The starting design was a nanobody modelled against a mostly helical face of a DUF4404 family protein from Methylococcales. All structures and outcomes described here were computed, not measured.

Target sequence: MIQDTIVKINALIERADRLTSEQRRQLLDLIAQLQRDIQLIETVDHEQAQSVAVLAKLASHEYLRAEQNPELIAMAEKGLALAIEDYEESHPKLYQTLQSLCIALRGLGV

Starting nanobody: QVQLQESGGGLVQPGGSLRLSCAASGTTVSSGAMGWYRQAPGKERELVASIKITGKTNYAESVEGRFTISRDNVKNTLYLQMNSLKPEDTAMYYCRDRWLGSWGQGTQVTVSS

Folding the sequences together gives this model.
């Protein structure tokens, strides 16, 4: 379920010890926006919406875990980018929200 | 930190050809949606060609059939082959990682009779 996936991403963000209060708030705001944006494509393409949610969770997990695996991070980012590349024109808000999520997560790994 | 460096621009006569290159670091040209844009003096920057992660390409109507975007995964480099160049192709050409939003510094292409 997409809603269950969103709840799990929020839990990852809430539990991550390495986040500052501002980073946590920024990521939680982005996930709230993602939830709203993904509802727009769910009615058009439910399977793709599920793939996007699952890939966003994977990316969040791999960036936020204590012992990162750079190869899994790269695979998660590529998968997410691939899943939404056809939406840049038709669903620019979703595309932009996921870009912002990845940029924010990359800022943690540096 | 995505860094993109364009090269291959120059002065060429109408009907000539140039090949632009964009060396990438901090991203992989095959793992991101990449594009070439151009900006002529006094005009807005416009998309010229793009290549999706899947390899599917898209071109502006004004360059279709004359320009070809491609990539080399080993060299991590994006290319733009420009054939049958016209004076209206004169512009600063920019490479972009469309997923992360990064731009190169640009390379000048001048087509003059």
């Amino acid at each position: 379920m997409i809603q269950d996936t969103i709840v799990k991403i929020n839990a990852l963000i809430e539990r991550a010890d390495r986040l500052t209060s501002e980073q946590r708030r920024q990521l939680l705001d982005l996930i709230a926006q993602l939830q709203r944006d993904i509802q727009l494509i769910e009615t058009v393409d439910h399977e793709q919406a599920q793939s996007v949610a699952v890939l966003a969770k994977l990316a969040s997990h791999e960036y936020l875990r204590a012992e990162q695996n750079p190869e899994l991070i790269a695979m998660a980012e590529k998968g997410l980018a691939l899943a939404i590349e056809d939406y840049e024109e038709s669903h620019p808000k979703l595309y932009q929200t996921l870009q912002s999520l990845c940029i924010a997560l990359r800022g943690l790994g540096v | 930190q995505v860094q993109l460096q364009e090269s291959g621009g120059g002065l060429v006569q109408p009907g000539g050809s140039l090949r632009l290159s964009c060396a990438a670091s901090g991203t992989t040209v095959s793992s991101g949606a990449m594009g070439w844009y151009r900006q002529a003096p006094g005009k807005e920057r416009e998309l010229v060609a793009s290549i999706k992660i899947t390899g599917k390409t898209n071109y502006a109507e004004s360059v279709e059939g004359r320009f070809t975007i491609s990539r080399d995964n080993v060299k991590n480099t994006l290319y733009l082959q420009m054939n049958s160049l016209k004076p209206e192709d004169t512009a600063m050409y920019y490479c972009r990682d469309r997923w992360l939003g990064s731009w190169g510094q640009g390379t000048q292409v001048t087509v003059s009779s």

Numbering is sequential along each chain and follows no antibody scheme. In the binder's CDR3, Trp99 lay against target Ala81, Ile84, Tyr95, Leu98, Gln99 and Cys102. Its neighbour Arg98 formed a salt bridge with target Glu88, and Leu100 rested on target Arg106. In CDR2, Lys52 paired with target Asp86, while Ile53 covered target Ala81, Leu82 and Glu85. Backbone hydrogen bonds tied binder Ile53 and Thr54 to target Glu85, and binder Arg98 and Trp99 to target Gln99. In CDR1, Ser31 leaned on target Lys78.

## Mutant 1

Ile53Val + Gly101Met improved predicted binding and became the running best. The shorter valine traded packing against target Glu85 for Lys78 while keeping its backbone hydrogen bond. Met101, in CDR3, only grazed target Gln99 and Ile103, and binder Gly26 gained a backbone hydrogen bond to target Arg106. Neither substitution could be credited alone.

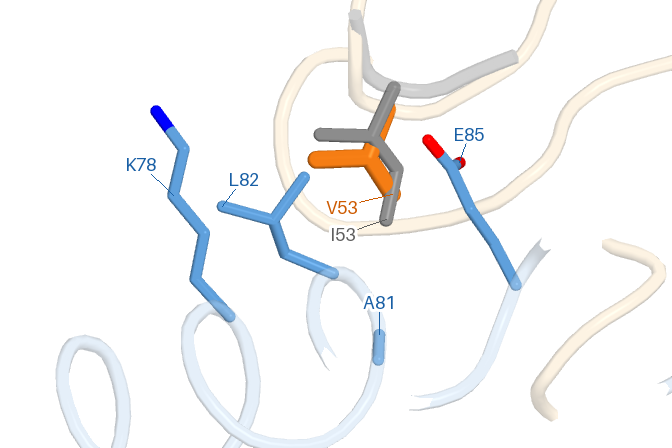
Ile53Val beside target Lys78, Ala81, Leu82 and Glu85, with the old side chain gray, the new one orange and target residues blue. Dashes in these pictures mark polar contacts in a single prediction; the text counts only contacts that most of the models share.

## Mutant 2

Leu100Glu + Met101Leu was computed to be strongly unfavorable. Glutamate might have paired with target Arg106, where the leucine had rested, but no reliable binding pose emerged to show what either new side chain did.

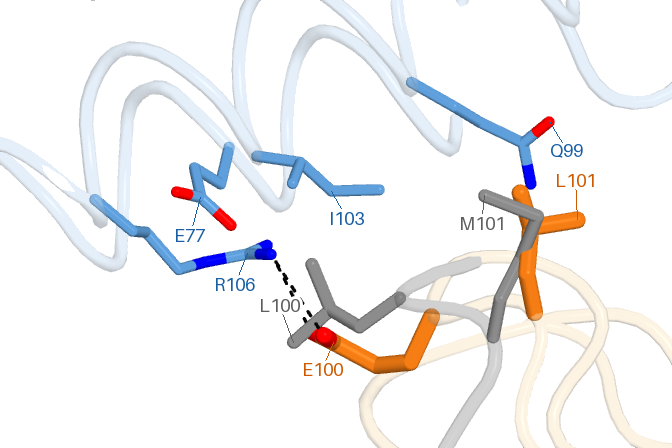
Leu100Glu + Met101Leu with target Glu77, Gln99, Ile103 and Arg106.

## Mutant 3

Ser31His + Met101Tyr was predicted to destabilize the complex severely. Rings replaced a small serine against target Lys78 and a flexible methionine near target Ile103. Crowding was possible, but the nanobody's placement was too uncertain to tell.

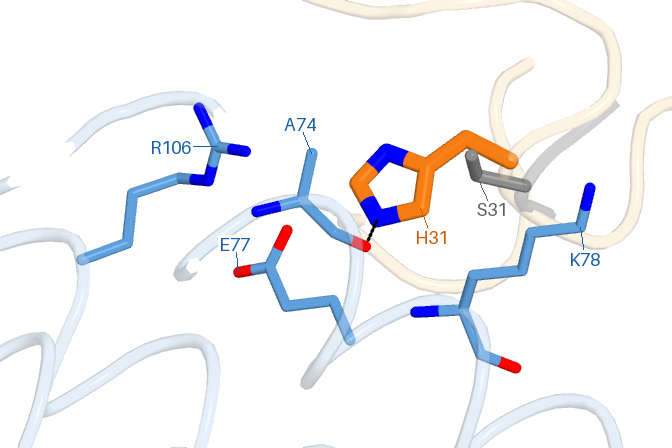
Ser31His with target Ala74, Glu77, Lys78 and Arg106.

## Mutant 4

With Lys52Arg + Leu100Pro, predicted binding was greatly reduced, and no dependable pose remained. Arginine preserved the charge that had paired with target Asp86 but changed its shape. Proline restricts the backbone and may have distorted CDR3, although either substitution could have been responsible.

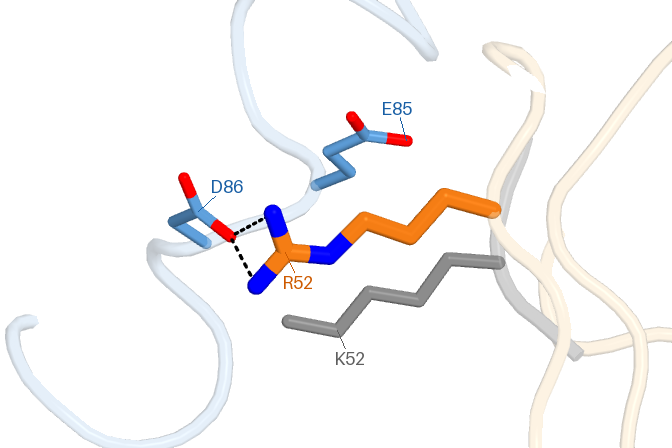
Lys52Arg with target Glu85 and Asp86.

## Mutant 5

Val53Trp + Trp99Leu was predicted to diminish binding sharply. It added bulk where valine had fitted against target Lys78, Ala81 and Leu82, and removed the broad ring that made CDR3's most extensive contact. Either might explain why the complex could not be modelled convincingly.

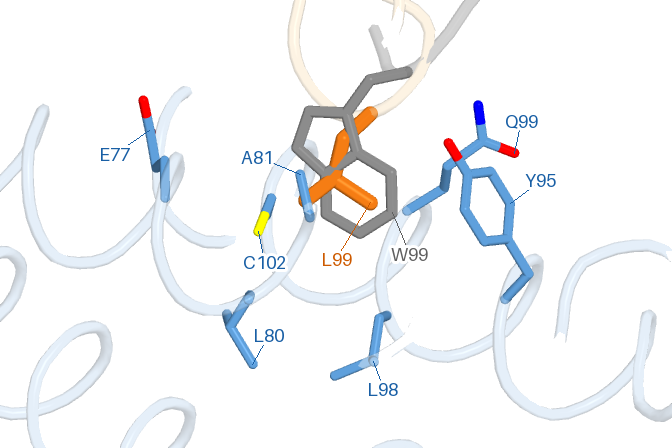
Trp99Leu with target residues including Ala81, Tyr95, Leu98 and Cys102.

## Mutant 6

Ser30Thr left predicted binding essentially unchanged and was not kept. Both side chains at this CDR1 position merely brushed target Lys78, so the added methyl group apparently had little to contribute.

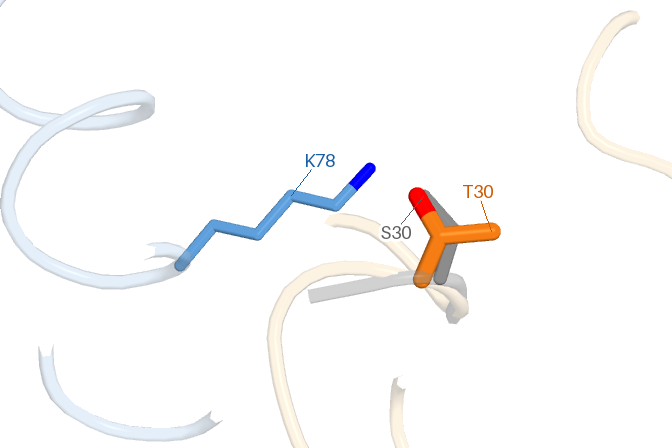
Ser30Thr with target Lys78.

## Mutant 7

Gly26Tyr was computed to be highly unfavorable, leaving no trustworthy pose. The glycine had made a backbone hydrogen bond to target Arg106. Glycine allows backbone shapes that other residues disfavor, and CDR1 may have needed that freedom, or simply lacked room for a side chain.

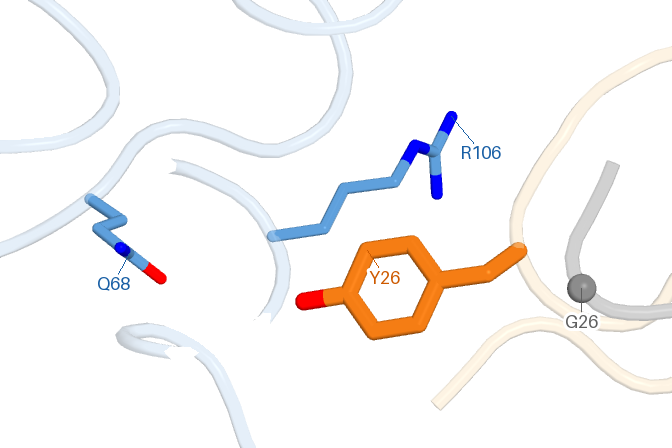
Gly26Tyr with target Gln68 and Arg106.

## Mutant 8

Trp99Leu + Leu100Trp greatly reduced predicted binding. The swap moved the ring one position along CDR3, from the largely nonpolar patch around target Ile84 and Leu98 to the site that had faced target Arg106. No clear pose resulted, suggesting that the ring's location mattered more than the loop's composition.

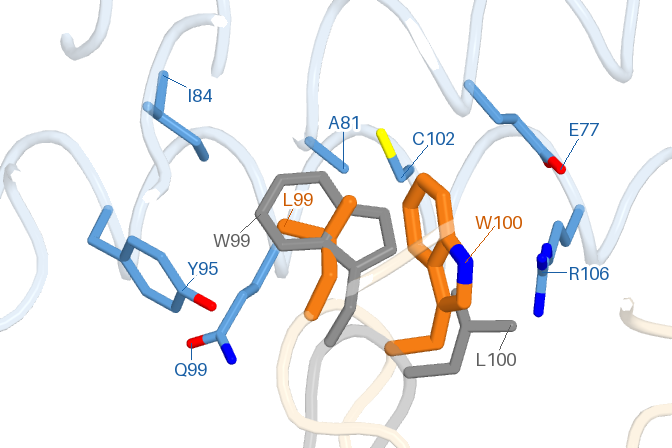
Trp99Leu + Leu100Trp with target residues including Ile84, Tyr95, Cys102 and Arg106.

## Mutant 9

Ser30Arg + Val53Ile was predicted to destabilize the complex. Isoleucine recovered its original contacts, while arginine only skimmed the likewise positive target Lys78. Binder Ser31 lost its packing against that lysine, as did binder Leu100 against target Arg106. Charge repulsion was a plausible cause, though it was not isolated.

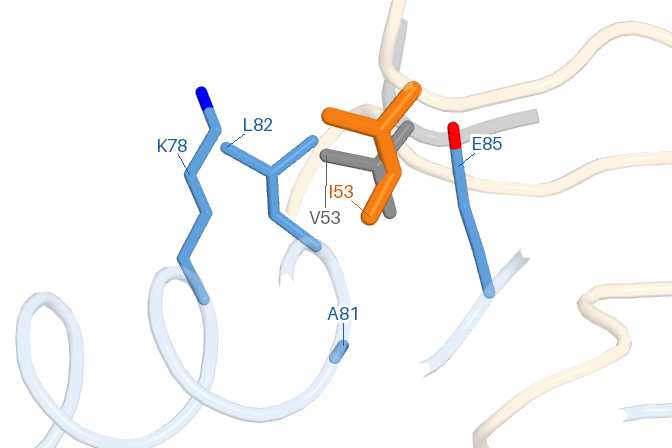
Val53Ile with target Lys78, Ala81, Leu82 and Glu85.

## Mutant 10

Thr27Arg was predicted to boost binding and joined Val53 and Met101 in the running best. Threonine had made no lasting contact, whereas the long arginine reached from CDR1 to form a salt bridge with target Glu77, despite lying near positive target Arg106. Binder Leu100 also gained packing against target Cys102. These gains apparently outweighed the loss of binder Val53's contact with target Ala81 and binder Arg98's salt bridge with target Glu88.

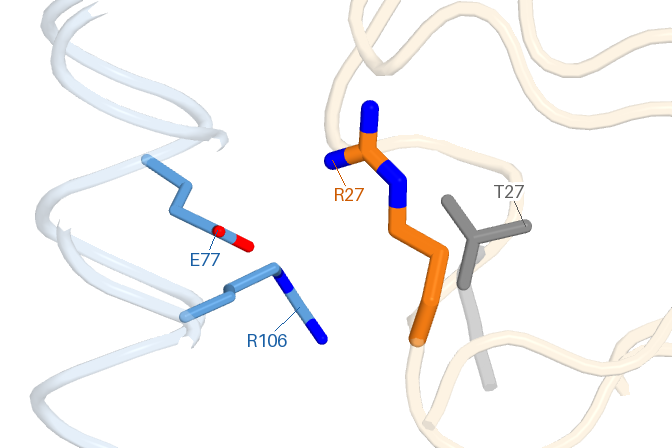
Thr27Arg with target Glu77 and Arg106.

## Mutant 11

Ser31Thr + Val53Leu was computed to be very unfavorable. Threonine made no steady contact, and leucine touched target Ala81 and Leu82, so neither position still packed against target Lys78. The nanobody shifted, breaking the bonds from its Gly26 to target Arg106 and its Arg27 to target Glu77. Regaining the salt bridge to target Glu88 evidently did not compensate.

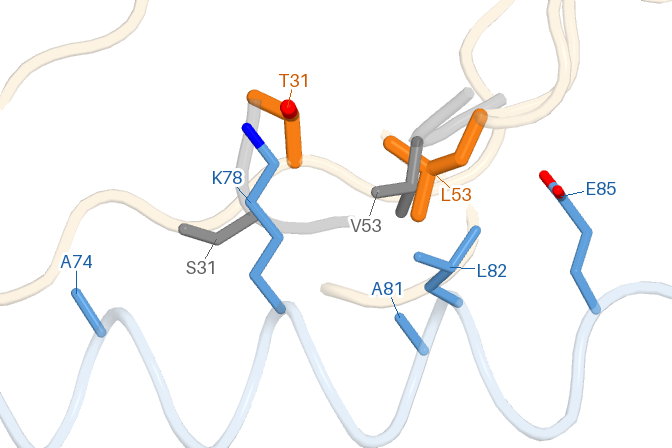
Ser31Thr + Val53Leu with target Ala74, Lys78, Ala81, Leu82 and Glu85.

## Mutant 12

Ser30Asp + Val53Ile was predicted to stabilize the complex, and both substitutions entered the running best. Aspartate turned a glancing contact with target Lys78 into a salt bridge, and isoleucine again spanned target Ala81, Leu82 and Glu85. The gain came although binder Arg27 lost its bridge to target Glu77 and binder Leu100 left target Cys102. The contrast with mutant 9 suggested that negative charge suited position 30, but those designs also differed at position 27.

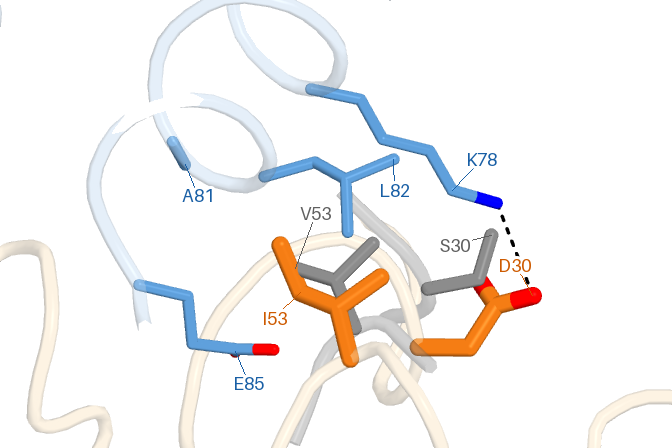
Ser30Asp + Val53Ile with target Lys78, Ala81, Leu82 and Glu85.

## Mutant 13

Predicted binding was drastically reduced by Trp99Val + Leu100Lys, and the nanobody could not be placed reliably. Valine was probably too small to cover the tryptophan's patch, and lysine put a positive charge at the position that had faced target Arg106.

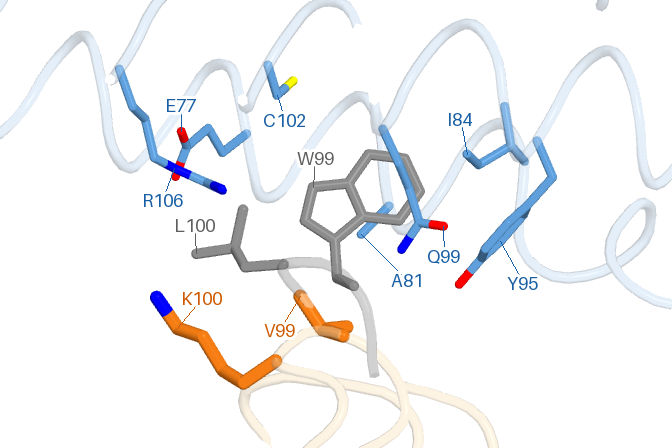
Trp99Val + Leu100Lys with target residues including Ala81, Ile84, Tyr95 and Arg106.

## Mutant 14

Gly26Tyr + Ile53Asn was predicted to diminish binding severely and gave no credible pose. Asparagine put a polar amide where isoleucine had met nonpolar target Ala81 and Leu82. The glycine by now only grazed target Arg106, but tyrosine there had already been very costly alone and might have sufficed again.

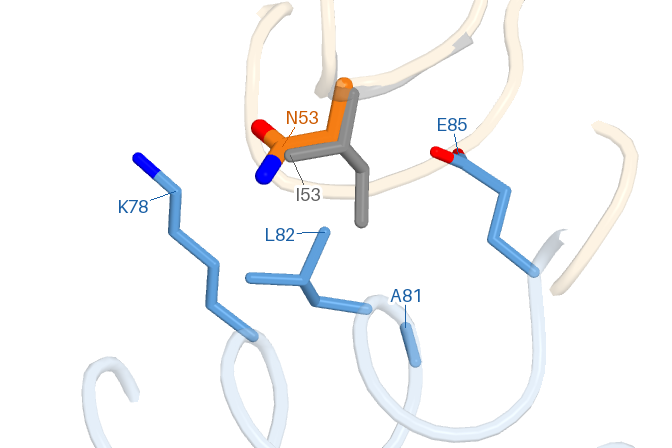
Ile53Asn, laid onto the earlier design's pose, with target Lys78, Ala81, Leu82 and Glu85.

## Mutant 15

Ala33Ser + Ile53Thr was computed to be unfavorable. In CDR1, serine lost alanine's faint contact with target Glu85. Threonine added a hydrogen bond to that glutamate but exchanged packing against target Ala81 and Glu85 for Lys78. The polar bond may have been a poor trade for nonpolar coverage.

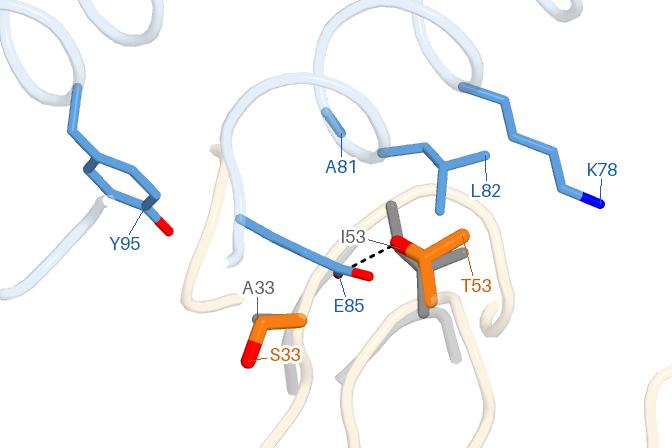
Ala33Ser + Ile53Thr with target Lys78, Ala81, Leu82, Glu85 and Tyr95.

## Mutant 16

Gly26Thr reduced predicted binding. The light contact with target Arg106 disappeared, and binder Ser31 stopped packing against target Lys78. This effect further along CDR1 fitted the idea that glycine supported the loop's shape.

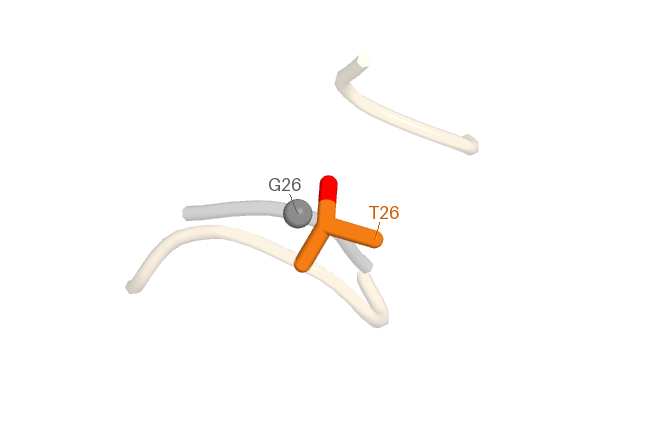
Gly26Thr, with no target residue close enough to be drawn.

## Mutant 17

Arg27Gly + Asp30Glu was predicted to destabilize the complex greatly. Glycine removed a like charge near target Arg106 but may have loosened CDR1, while the longer glutamate may have fitted target Lys78 less well than aspartate. Without a dependable pose, both explanations remained conjecture.

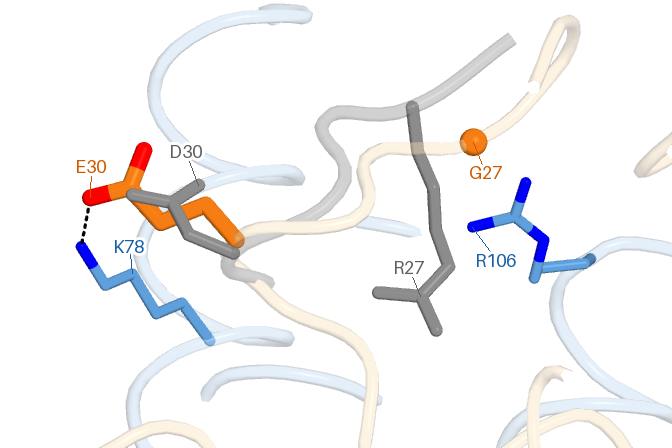
Arg27Gly + Asp30Glu with target Lys78 and Arg106.

## Mutant 18

Ser31Glu + Ile53Asn was computed to be strongly unfavorable. Glutamate left target Lys78 for Ala74 and came close to the similarly charged target Glu77. Asparagine kept the backbone hydrogen bond to target Glu85 but gave up target Ala81 and Leu82. Repulsion and lost nonpolar packing could both have contributed.

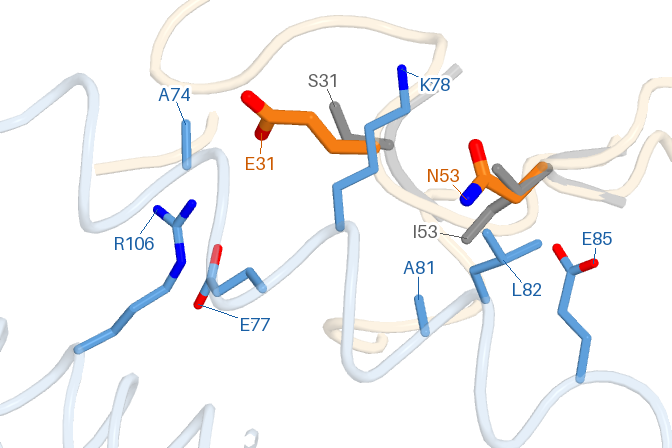
Ser31Glu + Ile53Asn with target residues including Ala74, Glu77, Lys78, Leu82 and Glu85.

## The resulting design

Mutant 12 was the best overall, with predicted binding greatly improved over the start and a confidently modelled interface. It carried Thr27Arg + Ser30Asp + Gly101Met, position 53 having returned to isoleucine.

Final nanobody: QVQLQESGGGLVQPGGSLRLSCAASGRTVDSGAMGWYRQAPGKERELVASIKITGKTNYAESVEGRFTISRDNVKNTLYLQMNSLKPEDTAMYYCRDRWLMSWGQGTQVTVSS

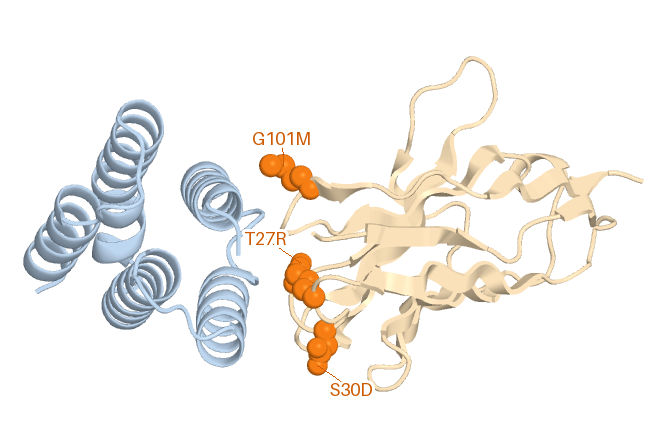
The whole final complex, with the target pale blue, the binder pale orange and side chains that differ from the start as orange spheres.

## What the predictions favored

The predictions favored a nonpolar core, with binder Trp99 on the patch around target Ile84, Tyr95 and Leu98, and binder Leu100 against target Arg106. Every mutant replacing either fared far worse, though none changed one alone. At binder position 53, beside target Ala81 and Leu82, the nonpolar, beta-branched isoleucine and valine both appeared in improved designs. Leucine, tryptophan, threonine and asparagine appeared there only in unfavorable pairs.

Around that core, the favored design matched charges: binder Asp30 with target Lys78, binder Lys52 with target Asp86, and binder Arg98 with target Glu88. Binder Arg27 helped when introduced, although its salt bridge did not persist, and the contribution of binder Met101 was never isolated.

The predictions argued against adding a side chain at binder Gly26 and, less directly, against enlarging binder Ser31 or placing positive charge at binder position 30. Overall, they favored keeping those small CDR1 residues and the nonpolar core intact, with complementary charges at the rim.